A binder at this site faces a mixed chemical problem: a strand edge offers backbone hydrogen bonds, while a neighboring helix sets greasy side chains among charged ones. The target is a LytTR family transcriptional regulator from Clostridia, possibly a single domain of it. All structures and outcomes here come from comparing computed models, and none is measured.

Target sequence: MLYLENKSGRFVIPYSRIYYFEKQKRQVLVRGTGGQVLCSFYGKFEEMEALPQNFLRCHNSMIVNMGRVSAIEKSNFLLIDGSFVSISRTYLQESRLGFARYCMPDVR

The starting design, a 63-residue minibinder: QAEVFRLRGEIVFRFRNRNGEEHRLIFPDEDEALRFSDWVMPKPDEAAEELFRLLEELLRRRQ

The two are predicted to dock like this:
């Protein structure tokens, strides 16, 4: 569960509802299916509480839920709702590796 | 379960879990797949070693 507070109140959001976090200027948007903004708050990714390991920072402005990803193609995560989350060049190789680890959690 | 194959010039790693969910890691060409492999090689983990093994087998069969 993600716990956060903003001017509109306190929010408790299941991590499973979160497709990705998007940083826009001084705000972090918490986005669900279809890009719906579930809530937002002021802050930086570096100031957030630790997220479950299925969340991966793939861009200076994006943290994706790998549990909602169907593929990496080119420099994008393709999400199960048909949306895309960009992977910056700096994060591309580690995003590929992180996704492979996620997809193969018990390799023996 | 993991497998690798060629599709329209791309290199595709396909992963399936026990729930039947499928995930794909798609490289636009062999060079990009090899670049990823080279990036991982200094200190691969078990997941990376499995990907490397699959890729080498695929490239060997190309000829």

Each round edits the best design so far, initially this one.

## Round 1: Strand 3

Will the target be bound less tightly after I26K+F27Y? Yes, far less tightly, the prediction says.

The binder's I26 pairs its backbone with target I72 and rests against E73, while F27 lies against target R96. Lysine might seem a good partner for E73, but it gives up the branched shape that favors strands, and tyrosine adds a hydroxyl that needs accommodating. The variant finds no reliable placement, so neither edit can be singled out.

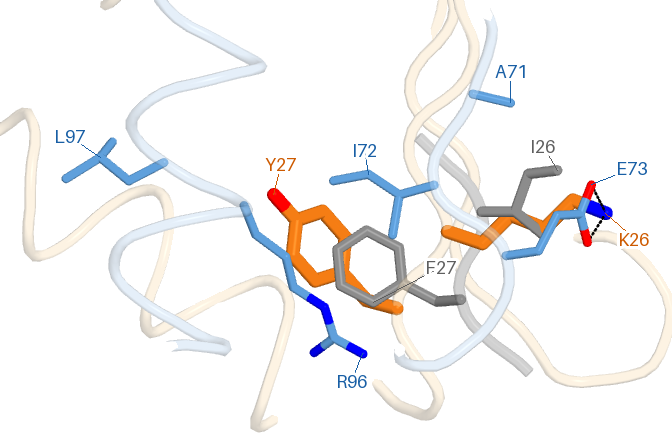
I26K+F27Y near target I72, E73 and R96, with old side chains gray, new ones orange and target residues blue. Each close-up shows one of several predicted models, with close polar atoms joined by dashes; only those that persist from model to model count as bonds in the text.

## Round 2: Adjacent strand positions

Assess whether L25V+I26T damages binding to the target. It does; predicted binding suffers badly.

The binder's L25 touches target I72 and R96, bridging strand and helix. Valine and threonine both suit strands, but valine is shorter than leucine, and threonine is smaller and more polar than I26. Lost nonpolar bulk is a plausible cause, though the modelled complex is too uncertain to show it.

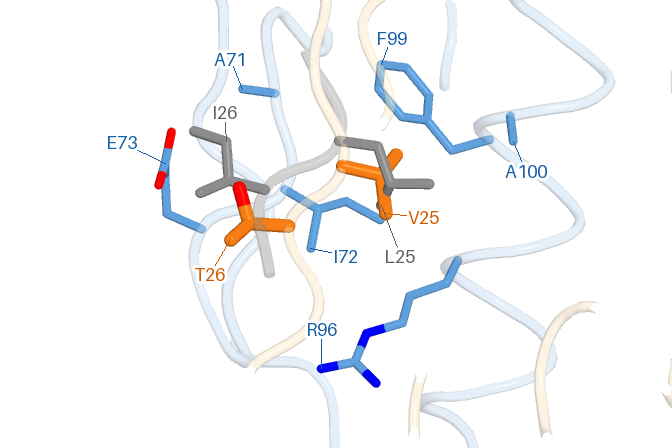
L25V+I26T beside target I72, E73 and R96.

## Round 3: Strand 3 and helix 1

True or false: the L25V+F27S+R35Y+F36L variant would outperform the best design so far. False, it is predicted to underperform by a wide margin.

The binder's L25, F27 and F36 all meet target R96, and F36 also reaches Q93 and L97. All three shrink, while the new tyrosine replaces an arginine that only grazes Q93. No dependable binding arrangement emerges, perhaps because the long side chain of R96 loses much of its cover.

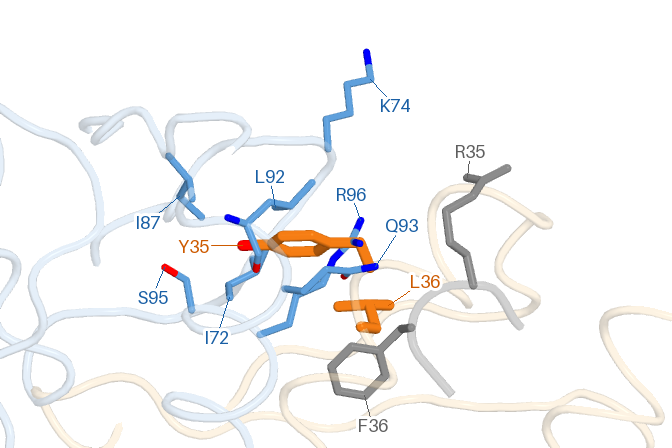
R35Y+F36L laid onto the earlier design's pose, near target Q93 and R96.

## Round 4: Two aromatic residues

Where does F15L+W39R stand relative to the best design so far? Far behind it in predicted binding.

On strand 2, the binder's F15 contacts target C103 and M104; on helix 1, W39 covers target Q93, E94 and L97. Arginine could in principle pair with E94, but it is a poor substitute for a broad ring against leucine. With both rings gone, the model cannot place the binder with confidence.

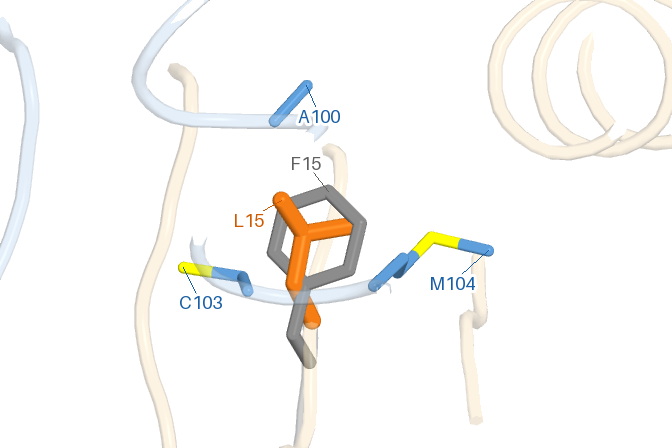
F15L next to target A100, C103 and M104.

## Round 5: Strands, helix and loop

Will the target be bound less tightly after F15L+I26V+F36M+D45P? Yes, much less tightly in the model.

The binder's F15, I26 and F36 become smaller or more flexible while staying nonpolar. In the loop, proline removes the charge with which binder D45 forms a salt bridge to target R101. The variant has no trustworthy pose, so greasiness alone seems insufficient, although the lost charge could also be responsible.

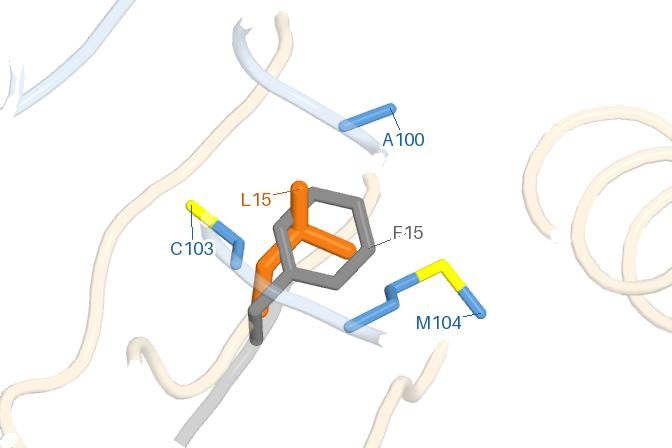
F15L facing target A100, C103 and M104.

## Round 6: Moving the rings

Assess whether F15Q+R24K+I26F+W39Y damages binding. It does; computed binding falls steeply.

Glutamine puts a polar amide where binder F15 meets the sulfur-bearing C103 and M104 of the target. The binder's R24 and I26 hydrogen-bond through their backbones to the target strand at S70 and I72, which lysine and phenylalanine could still do in principle. Tyrosine keeps a ring at binder position 39. The new contacts cannot be modelled reliably, leaving the cause open.

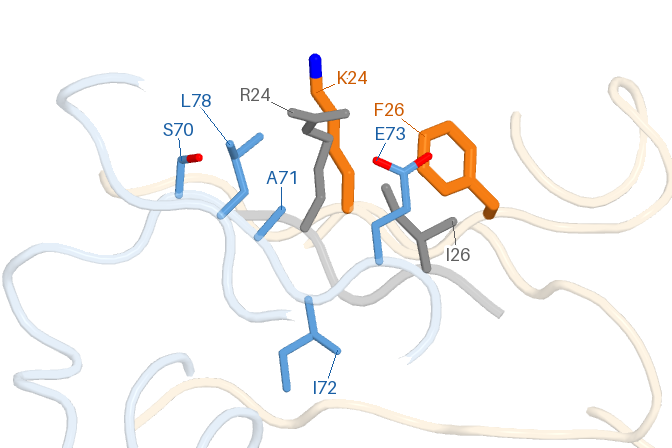
R24K+I26F overlaid on the earlier pose, along target S70, A71, I72 and E73.

## Round 7: Three acids and a ring

True or false: E22I+F27M+E32G+E50I would outperform the best design so far. False, it is expected to do far worse.

The binder's E32 forms a salt bridge with target R96. Glycine removes that partner and tends to loosen helices, while F27M takes a ring away from the same arginine. Binder E22 only brushes target S70, and E50 leans on M104. No convincing complex forms, and the disruption around R96 is a reasonable suspect.

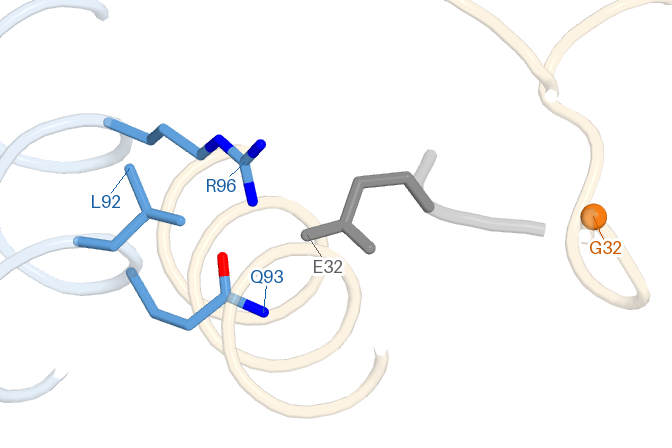
E32G set onto the earlier pose, near target Q93 and R96.

## Round 8: Strand 3 and helix 2

How does R24I+A47D compare with the best design so far? It lands far behind in the prediction.

Besides its backbone bonds, binder R24 touches target A71, and binder A47 sits against target R101. Aspartate looks like a partner for that arginine, but a charge in a close-fitting spot can cost more in lost water than it earns. This remains conjecture, since the variant's position is unresolved and isoleucine may contribute.

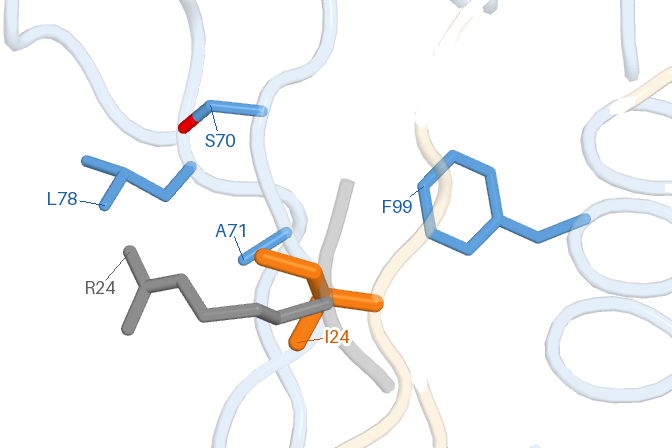
R24I superimposed on the earlier pose, beside target S70 and A71.

## Round 9: Shape and polarity

Will the target be bound less tightly after I26L+F27Y+E46R+L51Q? Yes, the predicted loss is large.

Strand 3 changes again opposite target E73 and R96. On helix 2, binder E46, which touches target V107, reverses its charge, and binder L51 turns polar against target A100 and M104. Glutamine seems ill suited to that nonpolar patch, but with no credible pose the blame cannot be divided.

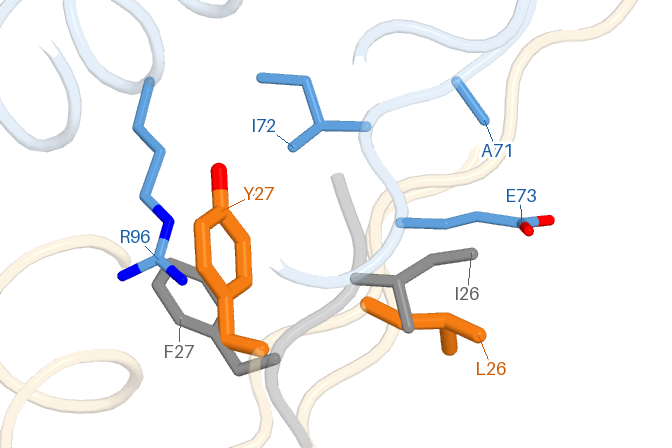
I26L+F27Y opposite target I72, E73 and R96.

## Round 10: Positions 23 and 36

Assess whether H23N+F36L damages binding. It does; modelled binding suffers heavily.

Like the histidine before it, binder N23 touches target F99 and C103, and it adds a hydrogen bond to the backbone of V69. Binder L36 retains the contacts of F36 with target Q93, R96 and L97. Elsewhere, binder A2 gains target M104 and binder R24 loses A71. These contacts do not explain so large a drop, though smaller side chains may cover the same partners less fully.

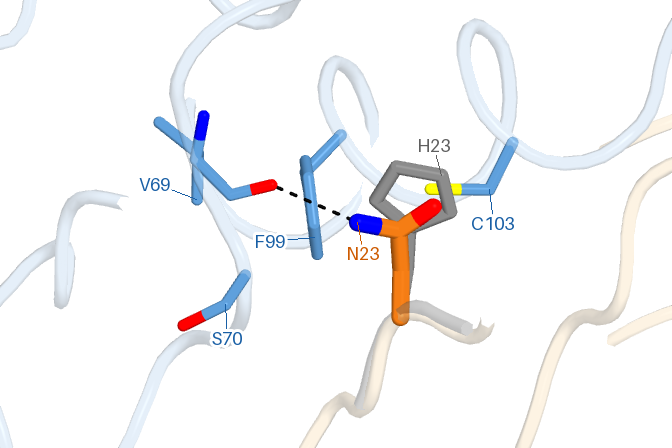
H23N among target V69, F99 and C103.

## Round 11: An isomer and a truncation

True or false: L25I+E46A would outperform the best design so far. True, it is predicted to bind better, and both edits are carried forward.

Binder I25 keeps target I72 and R96 and also reaches F99 and A100. Isoleucine branches near the backbone, like the valine tried earlier, but retains leucine's bulk, which may fit the space between strand and helix better. Binder A46, a good helix former, keeps target V107 and adds R108. Binder K43 now meets target L97, while R24 loses A71. The gain belongs to the two edits jointly.

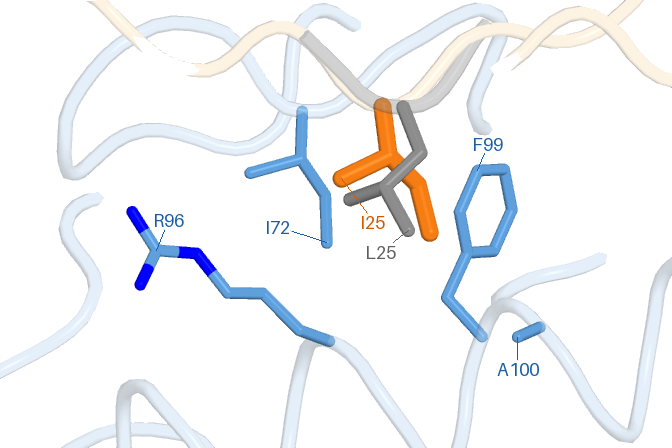
L25I surrounded by target I72, R96, F99 and A100.

## Round 12: Strand 2 and the approach to helix 2

Where does F15R+D45E+A46V+A47L stand against the best design so far? Far behind, by computation.

Binder F15 now contacts target A100 as well as C103 and M104, an unwelcoming setting for arginine's charge. D45E lengthens the acid paired with target R101, and both binder alanines grow, near V107 and R101. The binder no longer settles into a believable position. Every replacement of F15 has accompanied a large predicted loss, though never as a lone edit.

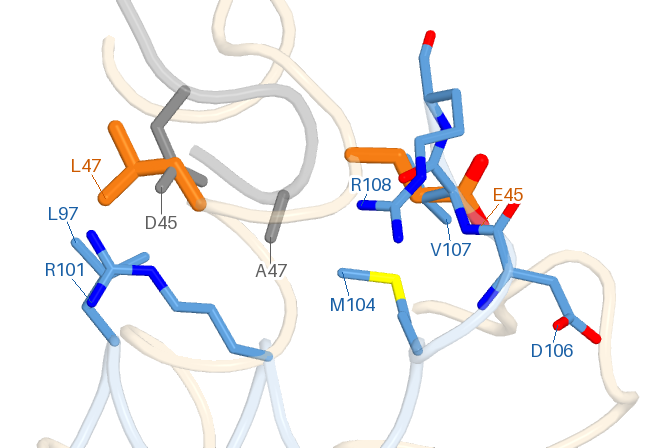
A47L+D45E placed on the earlier pose, near target R101, M104 and V107.

## Round 13: Strand 3 and both helices

Will the target be bound less tightly after H23R+R35S+W39Y+E49R? No, more tightly according to the model, and all four edits are kept.

Binder R23 preserves the contacts with target F99 and C103, adds S70, and hydrogen-bonds to the backbone of V69. Asparagine made that bond too in round 10, so arginine's longer reach may matter more than the bond alone. Where binder R35 merely grazed target Q93, the small S35 forms hydrogen bonds with it, though binder F36 loses touch with Q93.

Binder Y39 keeps tryptophan's partners, target Q93, E94 and L97, so this edit need not be what hurt in round 6. Binder position 49 has no lasting target contact before or after. No single edit can claim the improvement.

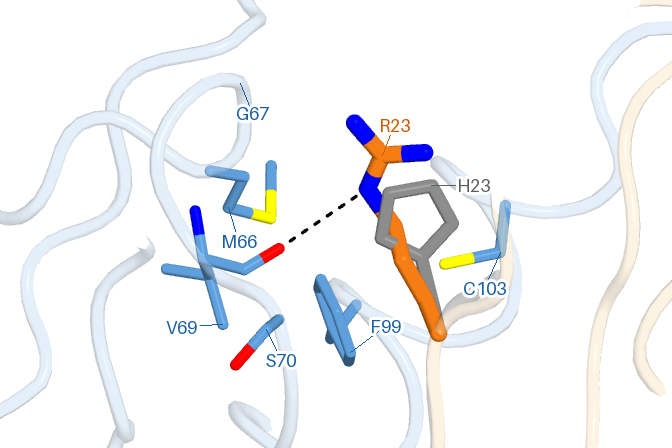
H23R alongside target V69, S70, F99 and C103.

## Round 14: Positions 24 and 47

Assess whether R24Y+A47L damages binding. It doesn't; predicted binding is about the same, and neither edit is adopted.

Binder Y24 maintains the backbone bonds to target S70 and I72, which need no particular side chain. Binder L47 extends beyond target R101 to A100, M104 and V107. Binder F36 regains Q93, but L51 loses M104, so one leucine may simply be taking over from another. Leucine evidently can fit where aspartate accompanied a steep decline.

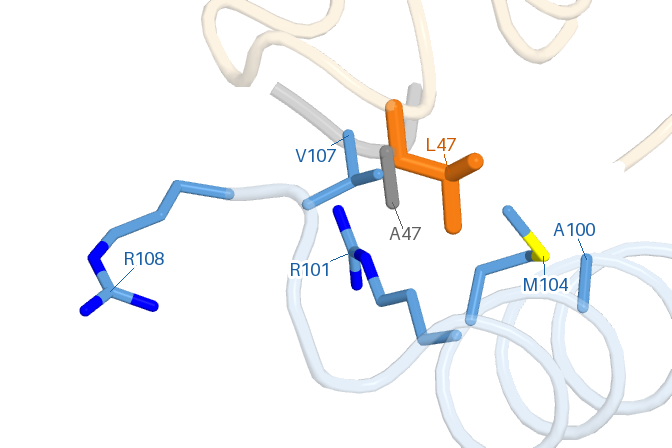
A47L against target A100, R101, M104 and V107.

## Round 15: Small polar changes

True or false: E22D+S35N would outperform the best design so far. False, the two are predicted to roughly tie, so the design stays unchanged.

Binder D22, like E22, hardly reaches target S70. Binder N35 keeps the backbone hydrogen bond to target Q93 but lacks serine's additional bond. That extra bond therefore appears dispensable here.

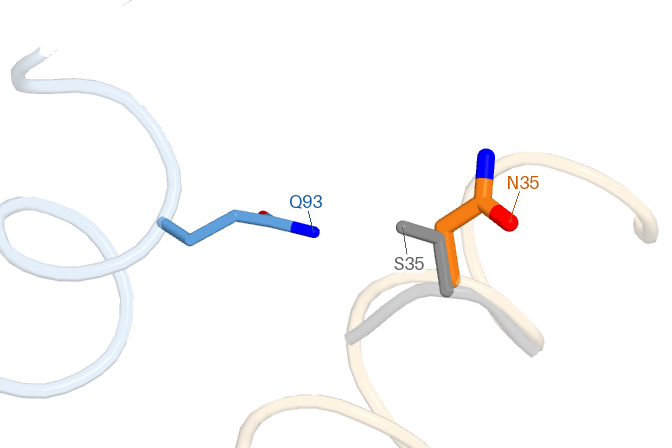
S35N beside target Q93.

## Round 16: Redistributing charge

Where does E22K+R24Q+F27E+L51D stand relative to the best design so far? Far behind it in expected binding.

The first two edits alter the binder's charge along the target strand near S70. F27E offers target R96 an acid in place of a ring, although binder E32 already supplies one. L51D puts a charge against target A100 and M104. The model yields no secure placement, plausibly because acids replace nonpolar contacts.

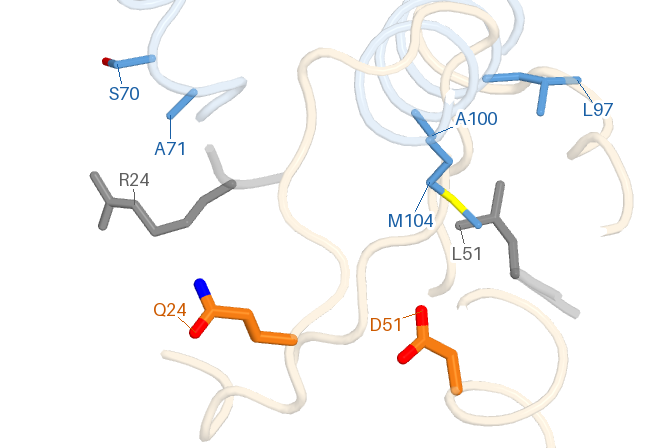
R24Q+L51D mapped onto the earlier pose, near target S70, A71, A100 and M104.

## What the target asks of a binder

The best design overall comes from round 13. It carries H23R+L25I+R35S+W39Y+E46A+E49R and is predicted to bind better than the start, with a confidently modelled interface.

Final sequence: QAEVFRLRGEIVFRFRNRNGEERRIIFPDEDEALSFSDYVMPKPDAAARELFRLLEELLRRRQ

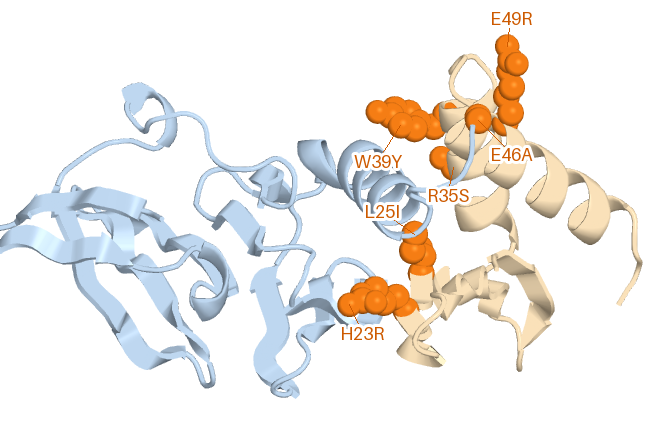
The whole final complex, with the target pale blue, the binder pale orange and side chains that differ from the start as orange spheres.

The predictions favor a binder strand that pairs through positions 24 and 26 with target S70 and I72. Around it, they favor a long side chain at 23 against target F99 and C103, isoleucine at 25 between strand and helix, and isoleucine retained at 26.

Along the target helix, the preferred binder keeps F15 and L51 on the A100 and M104 patch, F27 and F36 around R96, and an aromatic ring at 39 over L97. Its salt bridges join binder E32 to target R96, D45 to R101, and R18 to D106. A small polar residue suits binder position 35, alanine suits 46, and either alanine or leucine suits 47.

The models disfavor shrinking the nonpolar contacts, making them polar, or trading them for charges merely because an opposite charge lies nearby. Since every round combines edits, these preferences for individual positions remain inferences.